The target is a GAF domain-containing protein from Sphingomonas.

Target sequence: MSPHPANEAQREQAVIRSGALHATGRAELQRVVDLACETFVAPMSSVSIVFRDWQYLIATKGMKAGVYRRSTSFCGHAIMAPDTTFCVPDATRDPRFAGNPVVTDGMELRFYAGAPIIDDHGLPLGTICVIDVEPREPISPSEAQCLETLAADIMAIFHRHALVPTGEPV

Starting minibinder sequence: MRRIFRVPIEEMKQTLILYAKEGGEYSDYEIAKLELENGNRLDVDDYAVEDMLEKFGDQIEEEEQ

Structure prediction before any mutation:
Amino acid sequence: MSPHPANEAQREQAVIRSGALHATGRAELQRVVDLACETFVAPMSSVSIVFRDWQYLIATKGMKAGVYRRSTSFCGHAIMAPDTTFCVPDATRDPRFAGNPVVTDGMELRFYAGAPIIDDHGLPLGTICVIDVEPREPISPSEAQCLETLAADIMAIFHRHALVPTGEPV
Amino acid sequence: MRRIFRVPIEEMKQTLILYAKEGGEYSDYEIAKLELENGNRLDVDDYAVEDMLEKFGDQIEEEEQ
């Protein structure tokens, strides 16, 4: 099997096809981020969709929803290895992120764990993640599985809305 | 009266919308929204606004009130 990440053009079409960019504010997604914070006892969680140069935080807990840079994102790294949950136990000790503005300024992020949201073709759309301003132990395999289950739940939410005709009451 | 500036993000079928104080320039915006194809609007982080203006700002137009 090729170790290459998903083709970006195909991944962009997968994001469009999923309808994920239009899912902002949905209660079903809010319940996922609330559950993630509760399960991991984490102050922050988001569902983040990576499209072009941006990340779209379409559901959040403990942080501001909206559109942010892809270039300084953690989820942009997480989608590069779609077969695994991405974990940074202490961003100040990670050469990839120690100089990142979200670590050195603003939020002062320390811990990130994010599972890629994978479509039916194995293409990553974004992540479900938990974030802390304190470093943590690396996530366990059971914790990674928990995030991966939440990622699958999010994809199921996207599927349900992609199959419903637009413009009609449901 | 607030001044409204629109920046098309043509590859994404989206529009950056900047709300400035009366008498202010777009660079002094108070509120930044990204309007999606379906009409929904998301807040835009100031660093992302900076990047959008750098890349697409030559297409900026002021909305007539």

All structures and outcomes here come from computed predictions, not from measurements.

## Met52→Leu

Met52, in the binder's helix, rests against the target's Trp54. Between the leucine variant and the starting design, our first reference, the better predicted binder is the reference.

Leucine still touches Trp54, but binder Ala48 loses its packing and Glu11 its salt bridge, despite new contacts forming at target His22 and Thr24. The branched side chain may seat the helix less well.

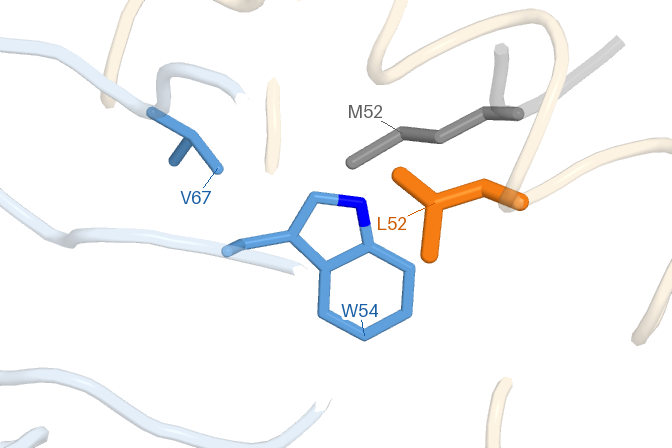
Met52→Leu beside target Trp54 and Val67, with the old side chain gray, the new one orange and target residues blue. Here and below, any dashes link polar atoms that lie close in one sampled model; the text follows the consensus of the predictions, so the two can differ.

## Glu11→Tyr

Glu11, in a binder loop, forms a salt bridge with the target's Arg52. Against the reference, the tyrosine variant comes out far worse in the prediction.

No reliable bound arrangement emerges, so there are no new contacts to inspect. Losing the charge pair is a plausible cause.

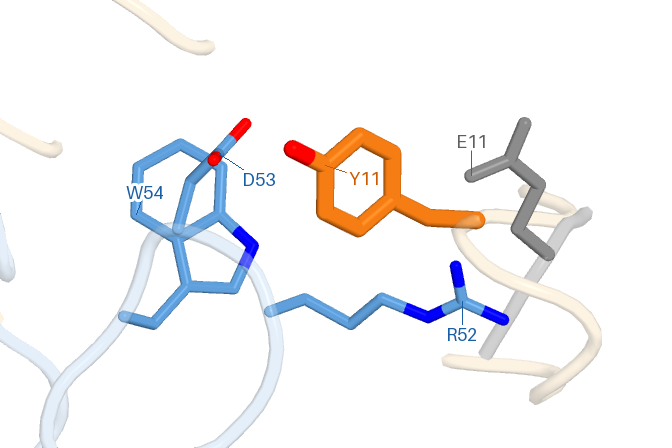
Glu11→Tyr, laid onto the reference's pose, near target Arg52, Asp53 and Trp54.

## Leu36→Asp

Leu36, on a binder strand, lies against target His22. Compared with the reference, the aspartate variant's predicted binding is judged worse.

Aspartate adds a hydrogen bond to His22, but binder Asn38 lets go of that histidine, and Glu50 loses its salt bridge to target Arg69. The polar contact apparently cannot make up for removing a hydrophobic side chain.

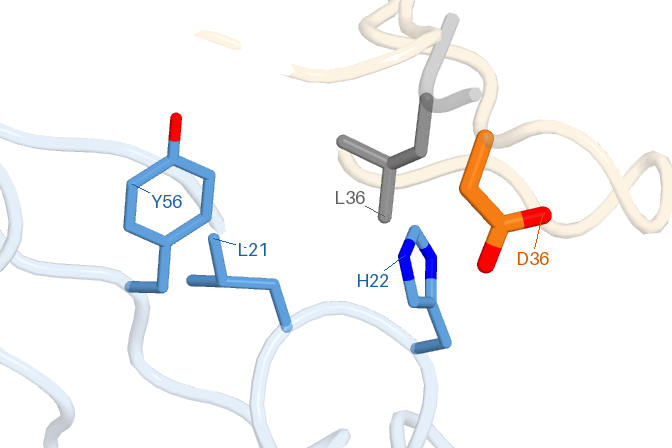
Leu36→Asp with target Leu21, His22 and Tyr56.

## Leu42→Lys

Leu42, on the binder's next strand, touches target Thr24 and Val67. With lysine here, modelled binding is greatly diminished.

Lysine hydrogen-bonds to the target's Thr24 and Leu21 backbone and lies against Tyr56 and Val67, while binder Val44 loses contact with Val67. Tucking a charge among these side chains probably costs more than the hydrogen bonds return.

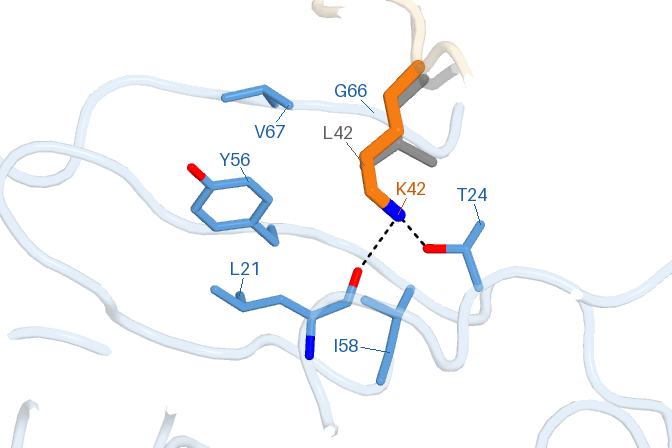
Leu42→Lys among target Leu21, Thr24, Tyr56 and Val67.

## Asn40→Thr

Asn40, on the same binder strand, only grazes target His22 and Thr24. When it becomes threonine, predicted binding goes up, and this variant becomes the reference.

Thr40 settles against Thr24, and binder Leu36 now reaches target Tyr56. Threonine's branched side chain favors strands, so it may steady this segment while adding a little packing surface.

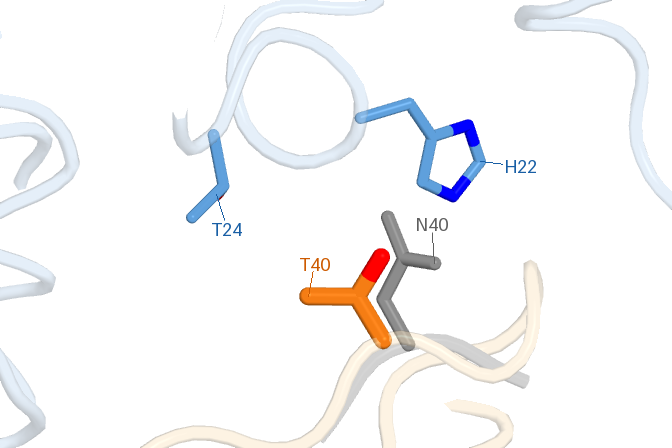
Asn40→Thr next to target His22 and Thr24.

## Met52→Phe

Binder Met52, the helix residue against target Trp54, now becomes phenylalanine. The mutation is a predicted gain for binding and joins Thr40 in the reference.

The ring touches both Trp54 and target Val67. Binder Phe56 also meets Trp54, and Ala48 trades its packing on that residue for a backbone hydrogen bond. A broad, flat ring seems to fill this space better than methionine or the shorter leucine.

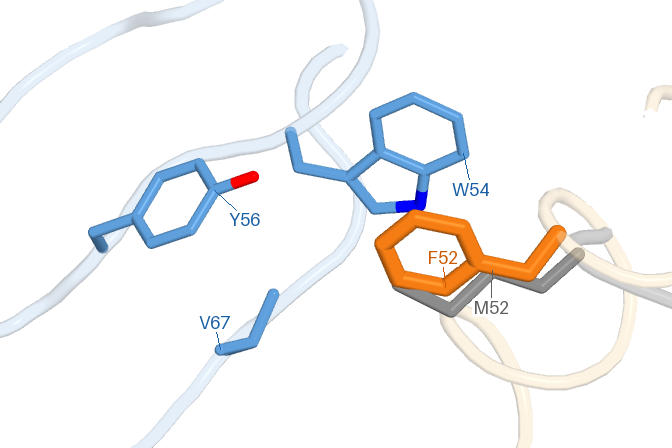
Met52→Phe with target Trp54, Tyr56 and Val67.

## Tyr47→Phe

Tyr47, in the binder's helix, leans on target Arg69 and makes a backbone hydrogen bond to it. Of the phenylalanine variant and the reference, neither is predicted to bind better, so tyrosine stays.

The ring still touches Arg69, although the hydrogen bond drops out. Tyrosine's hydroxyl appears dispensable.

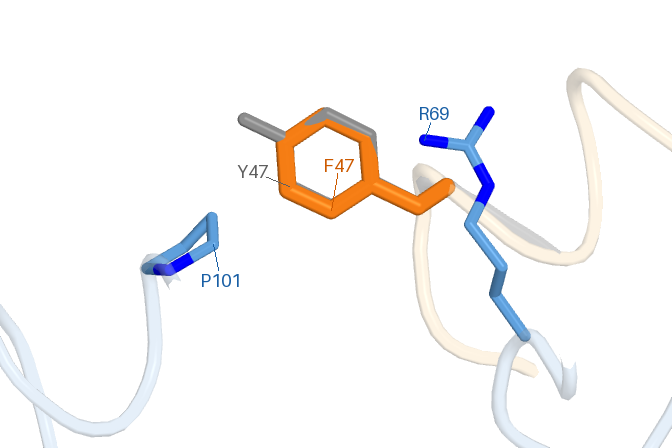
Tyr47→Phe near target Arg69 and Pro101.

## Glu50→Gln

Glu50 reaches from the binder's helix to form a salt bridge with target Arg69. The computed result for glutamine is far worse than for the reference.

The variant cannot be placed on the target with confidence. Glutamine has nearly the same shape but is neutral, which suggests that the charge is what matters.

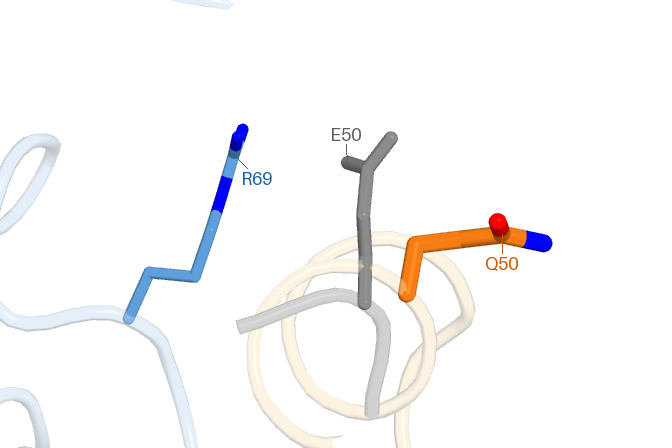
Glu50→Gln beside target Arg69.

## Asp51→Pro

Binder Asp51 also pairs with target Arg69, and it touches Trp54. Set against the reference, a variant with proline here is predicted to bind worse.

Proline keeps the Trp54 contact, but the salt bridges from binder positions 50 and 51 both vanish, as does Phe56's packing. Besides removing a charge, proline probably distorts the helix.

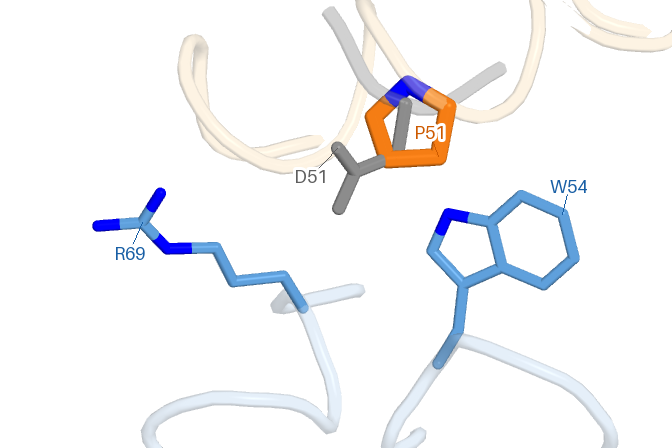
Asp51→Pro with target Trp54 and Arg69.

## Tyr47→Glu

Binder Tyr47, lying against target Arg69, changes this time to glutamate. Predicted binding is preserved, and the reference is unchanged.

Glutamate keeps the packing and backbone hydrogen bond and adds a salt bridge. Arg69 already pairs with binder Glu50 and Asp51, so another acid may have little to offer.

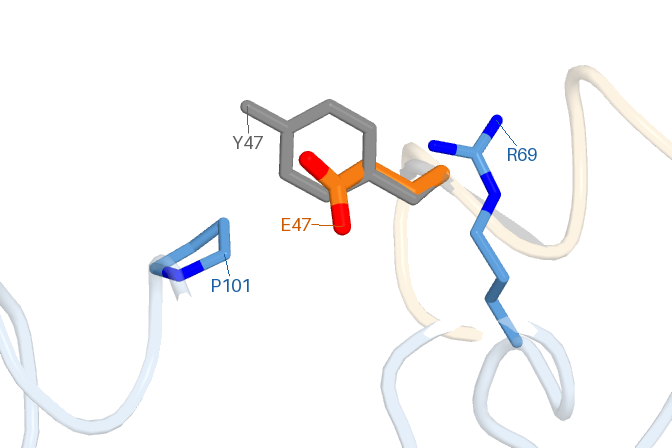
Tyr47→Glu near target Arg69 and Pro101.

## Val44→Phe

Val44, in the loop before the binder's helix, sits against target Val67. If phenylalanine replaces it, expected binding goes down sharply.

The ring reaches target Trp54 as well as Val67, but binder Met12 and Ala48 lose their contacts with Trp54, and Phe52 loses Val67. The extra bulk likely crowds out neighbors that already fit.

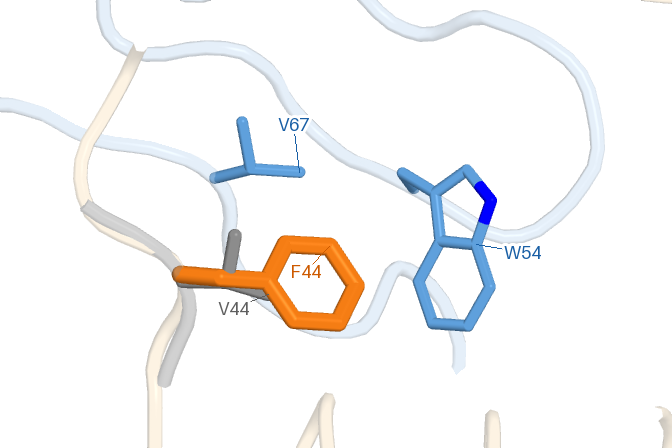
Val44→Phe with target Trp54 and Val67.

## Val44→Lys

The same binder valine, next to target Val67, becomes lysine. This mutation is a large predicted loss for binding.

The prediction yields no trustworthy complex. Together with the phenylalanine result, this suggests a snug, nonpolar site with little room for a long, charged side chain.

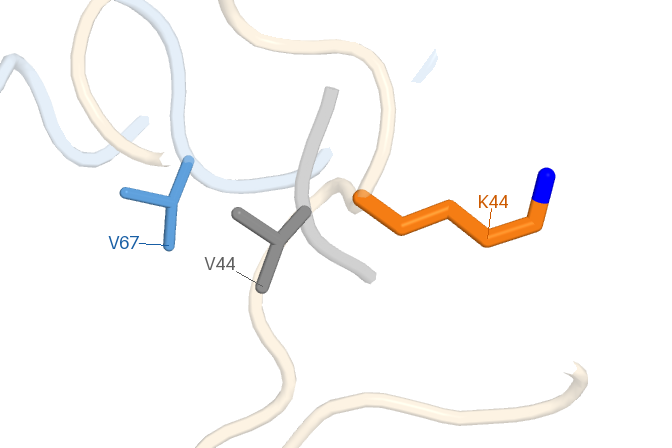
Val44→Lys, laid onto the reference's pose, beside target Val67.

## Phe56→Met

Phe56, farther along the binder's helix, touches target Trp54. Of the methionine variant and the reference, the reference is by far the better predicted binder.

Methionine finds no lasting contact, and binder Thr40, Ala48 and Phe52 each lose an interaction. The rigid ring may brace the cluster around Trp54 in a way a flexible chain cannot.

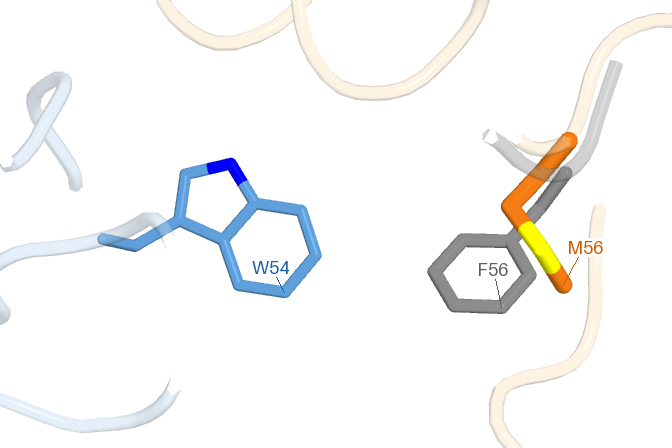
Phe56→Met near target Trp54.

## Ala48→Asp

Ala48, in the binder's helix, nestles against target Val67 and Tyr68, with a backbone hydrogen bond to Trp54. With aspartate, the prediction comes back far worse than for the reference.

Aspartate forms a salt bridge and a hydrogen bond with target Arg69. However, binder Val44 and Asp45 lose their hold, including Asp45's backbone pairing with Val67. Making room for the acid probably pries that loop away.

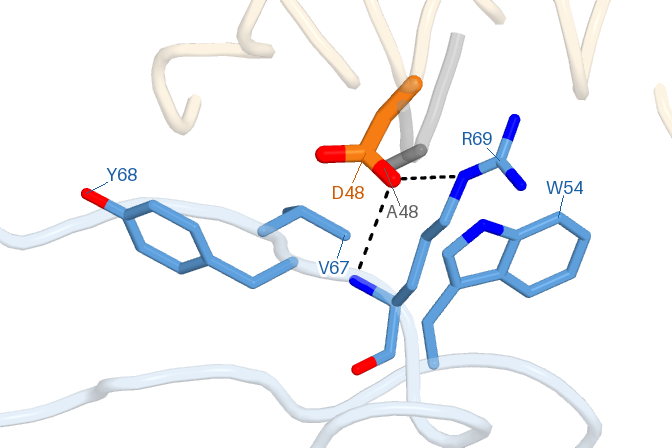
Ala48→Asp among target Trp54, Val67, Tyr68 and Arg69.

## Asn38→Asp

Asn38, in a binder loop, touches target His22. The aspartate variant's modelled binding is judged about equal to the reference's, so asparagine stays.

Aspartate keeps the contact and adds a hydrogen bond to His22, which may simply replace one with water.

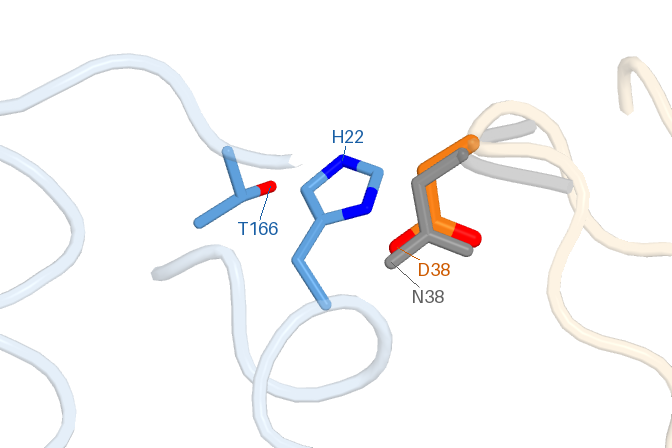
Asn38→Asp near target His22 and Thr166.

## Asp43→Trp

Asp43, on a binder strand, pairs backbone to backbone with target Val67. With tryptophan, computed binding is essentially preserved, and the mutation is not carried forward.

The pairing survives and the ring lies against target Lys64 and Tyr68, while binder Leu36 and Thr40 lose contacts. These changes may cancel out.

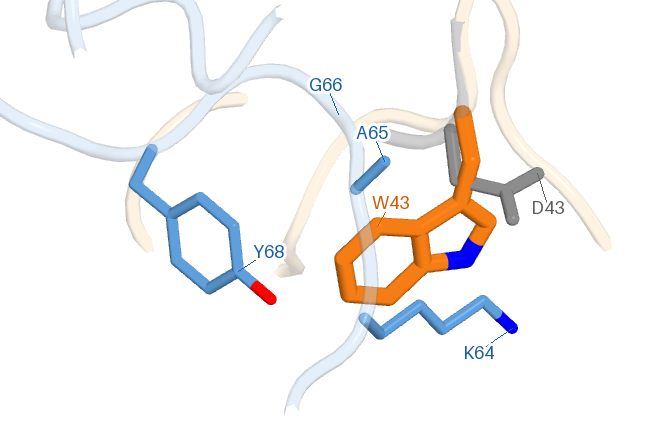
Asp43→Trp with target Lys64, Ala65, Gly66 and Tyr68.

## The resulting design

The best design carries Asn40→Thr and Met52→Phe. It is predicted to bind far better than the start, with a confidently modelled interface.

Final sequence: MRRIFRVPIEEMKQTLILYAKEGGEYSDYEIAKLELENGTRLDVDDYAVEDFLEKFGDQIEEEEQ

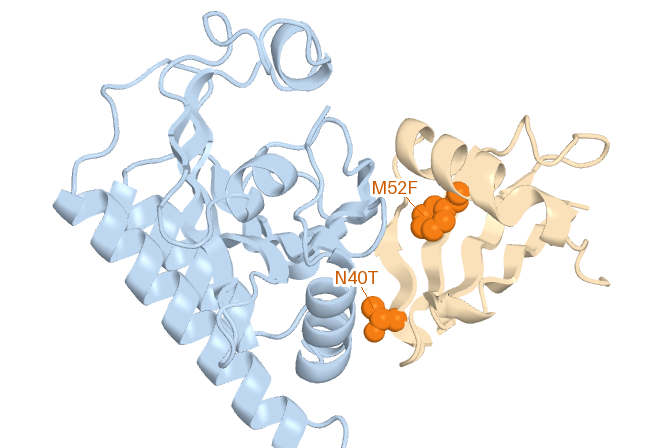
The final complex, with the target pale blue, the binder pale orange and the Asn40→Thr and Met52→Phe side chains as orange spheres.

## What this target wants

The predictions favor a closely fitted hydrophobic cluster around target Trp54 and Val67: aromatic rings at binder positions 52 and 56, small side chains at 44 and 48, and nonpolar leucines nearby at 36 and 42. Threonine at 40 extends the packing to target Thr24, while the backbones of binder residues 43 and 45 pair with the target's strand at Val67.

They also favor acids at binder position 11, facing target Arg52, and at 50 and 51, facing Arg69. Binder positions 38, 43 and 47 tolerate the substitutions tried, but extra contacts there bring no predicted benefit.

The changes they disfavor are removing those acids, putting charge into the hydrophobic patch, enlarging its small residues, using leucine or methionine in place of its rings, and placing proline within the helix.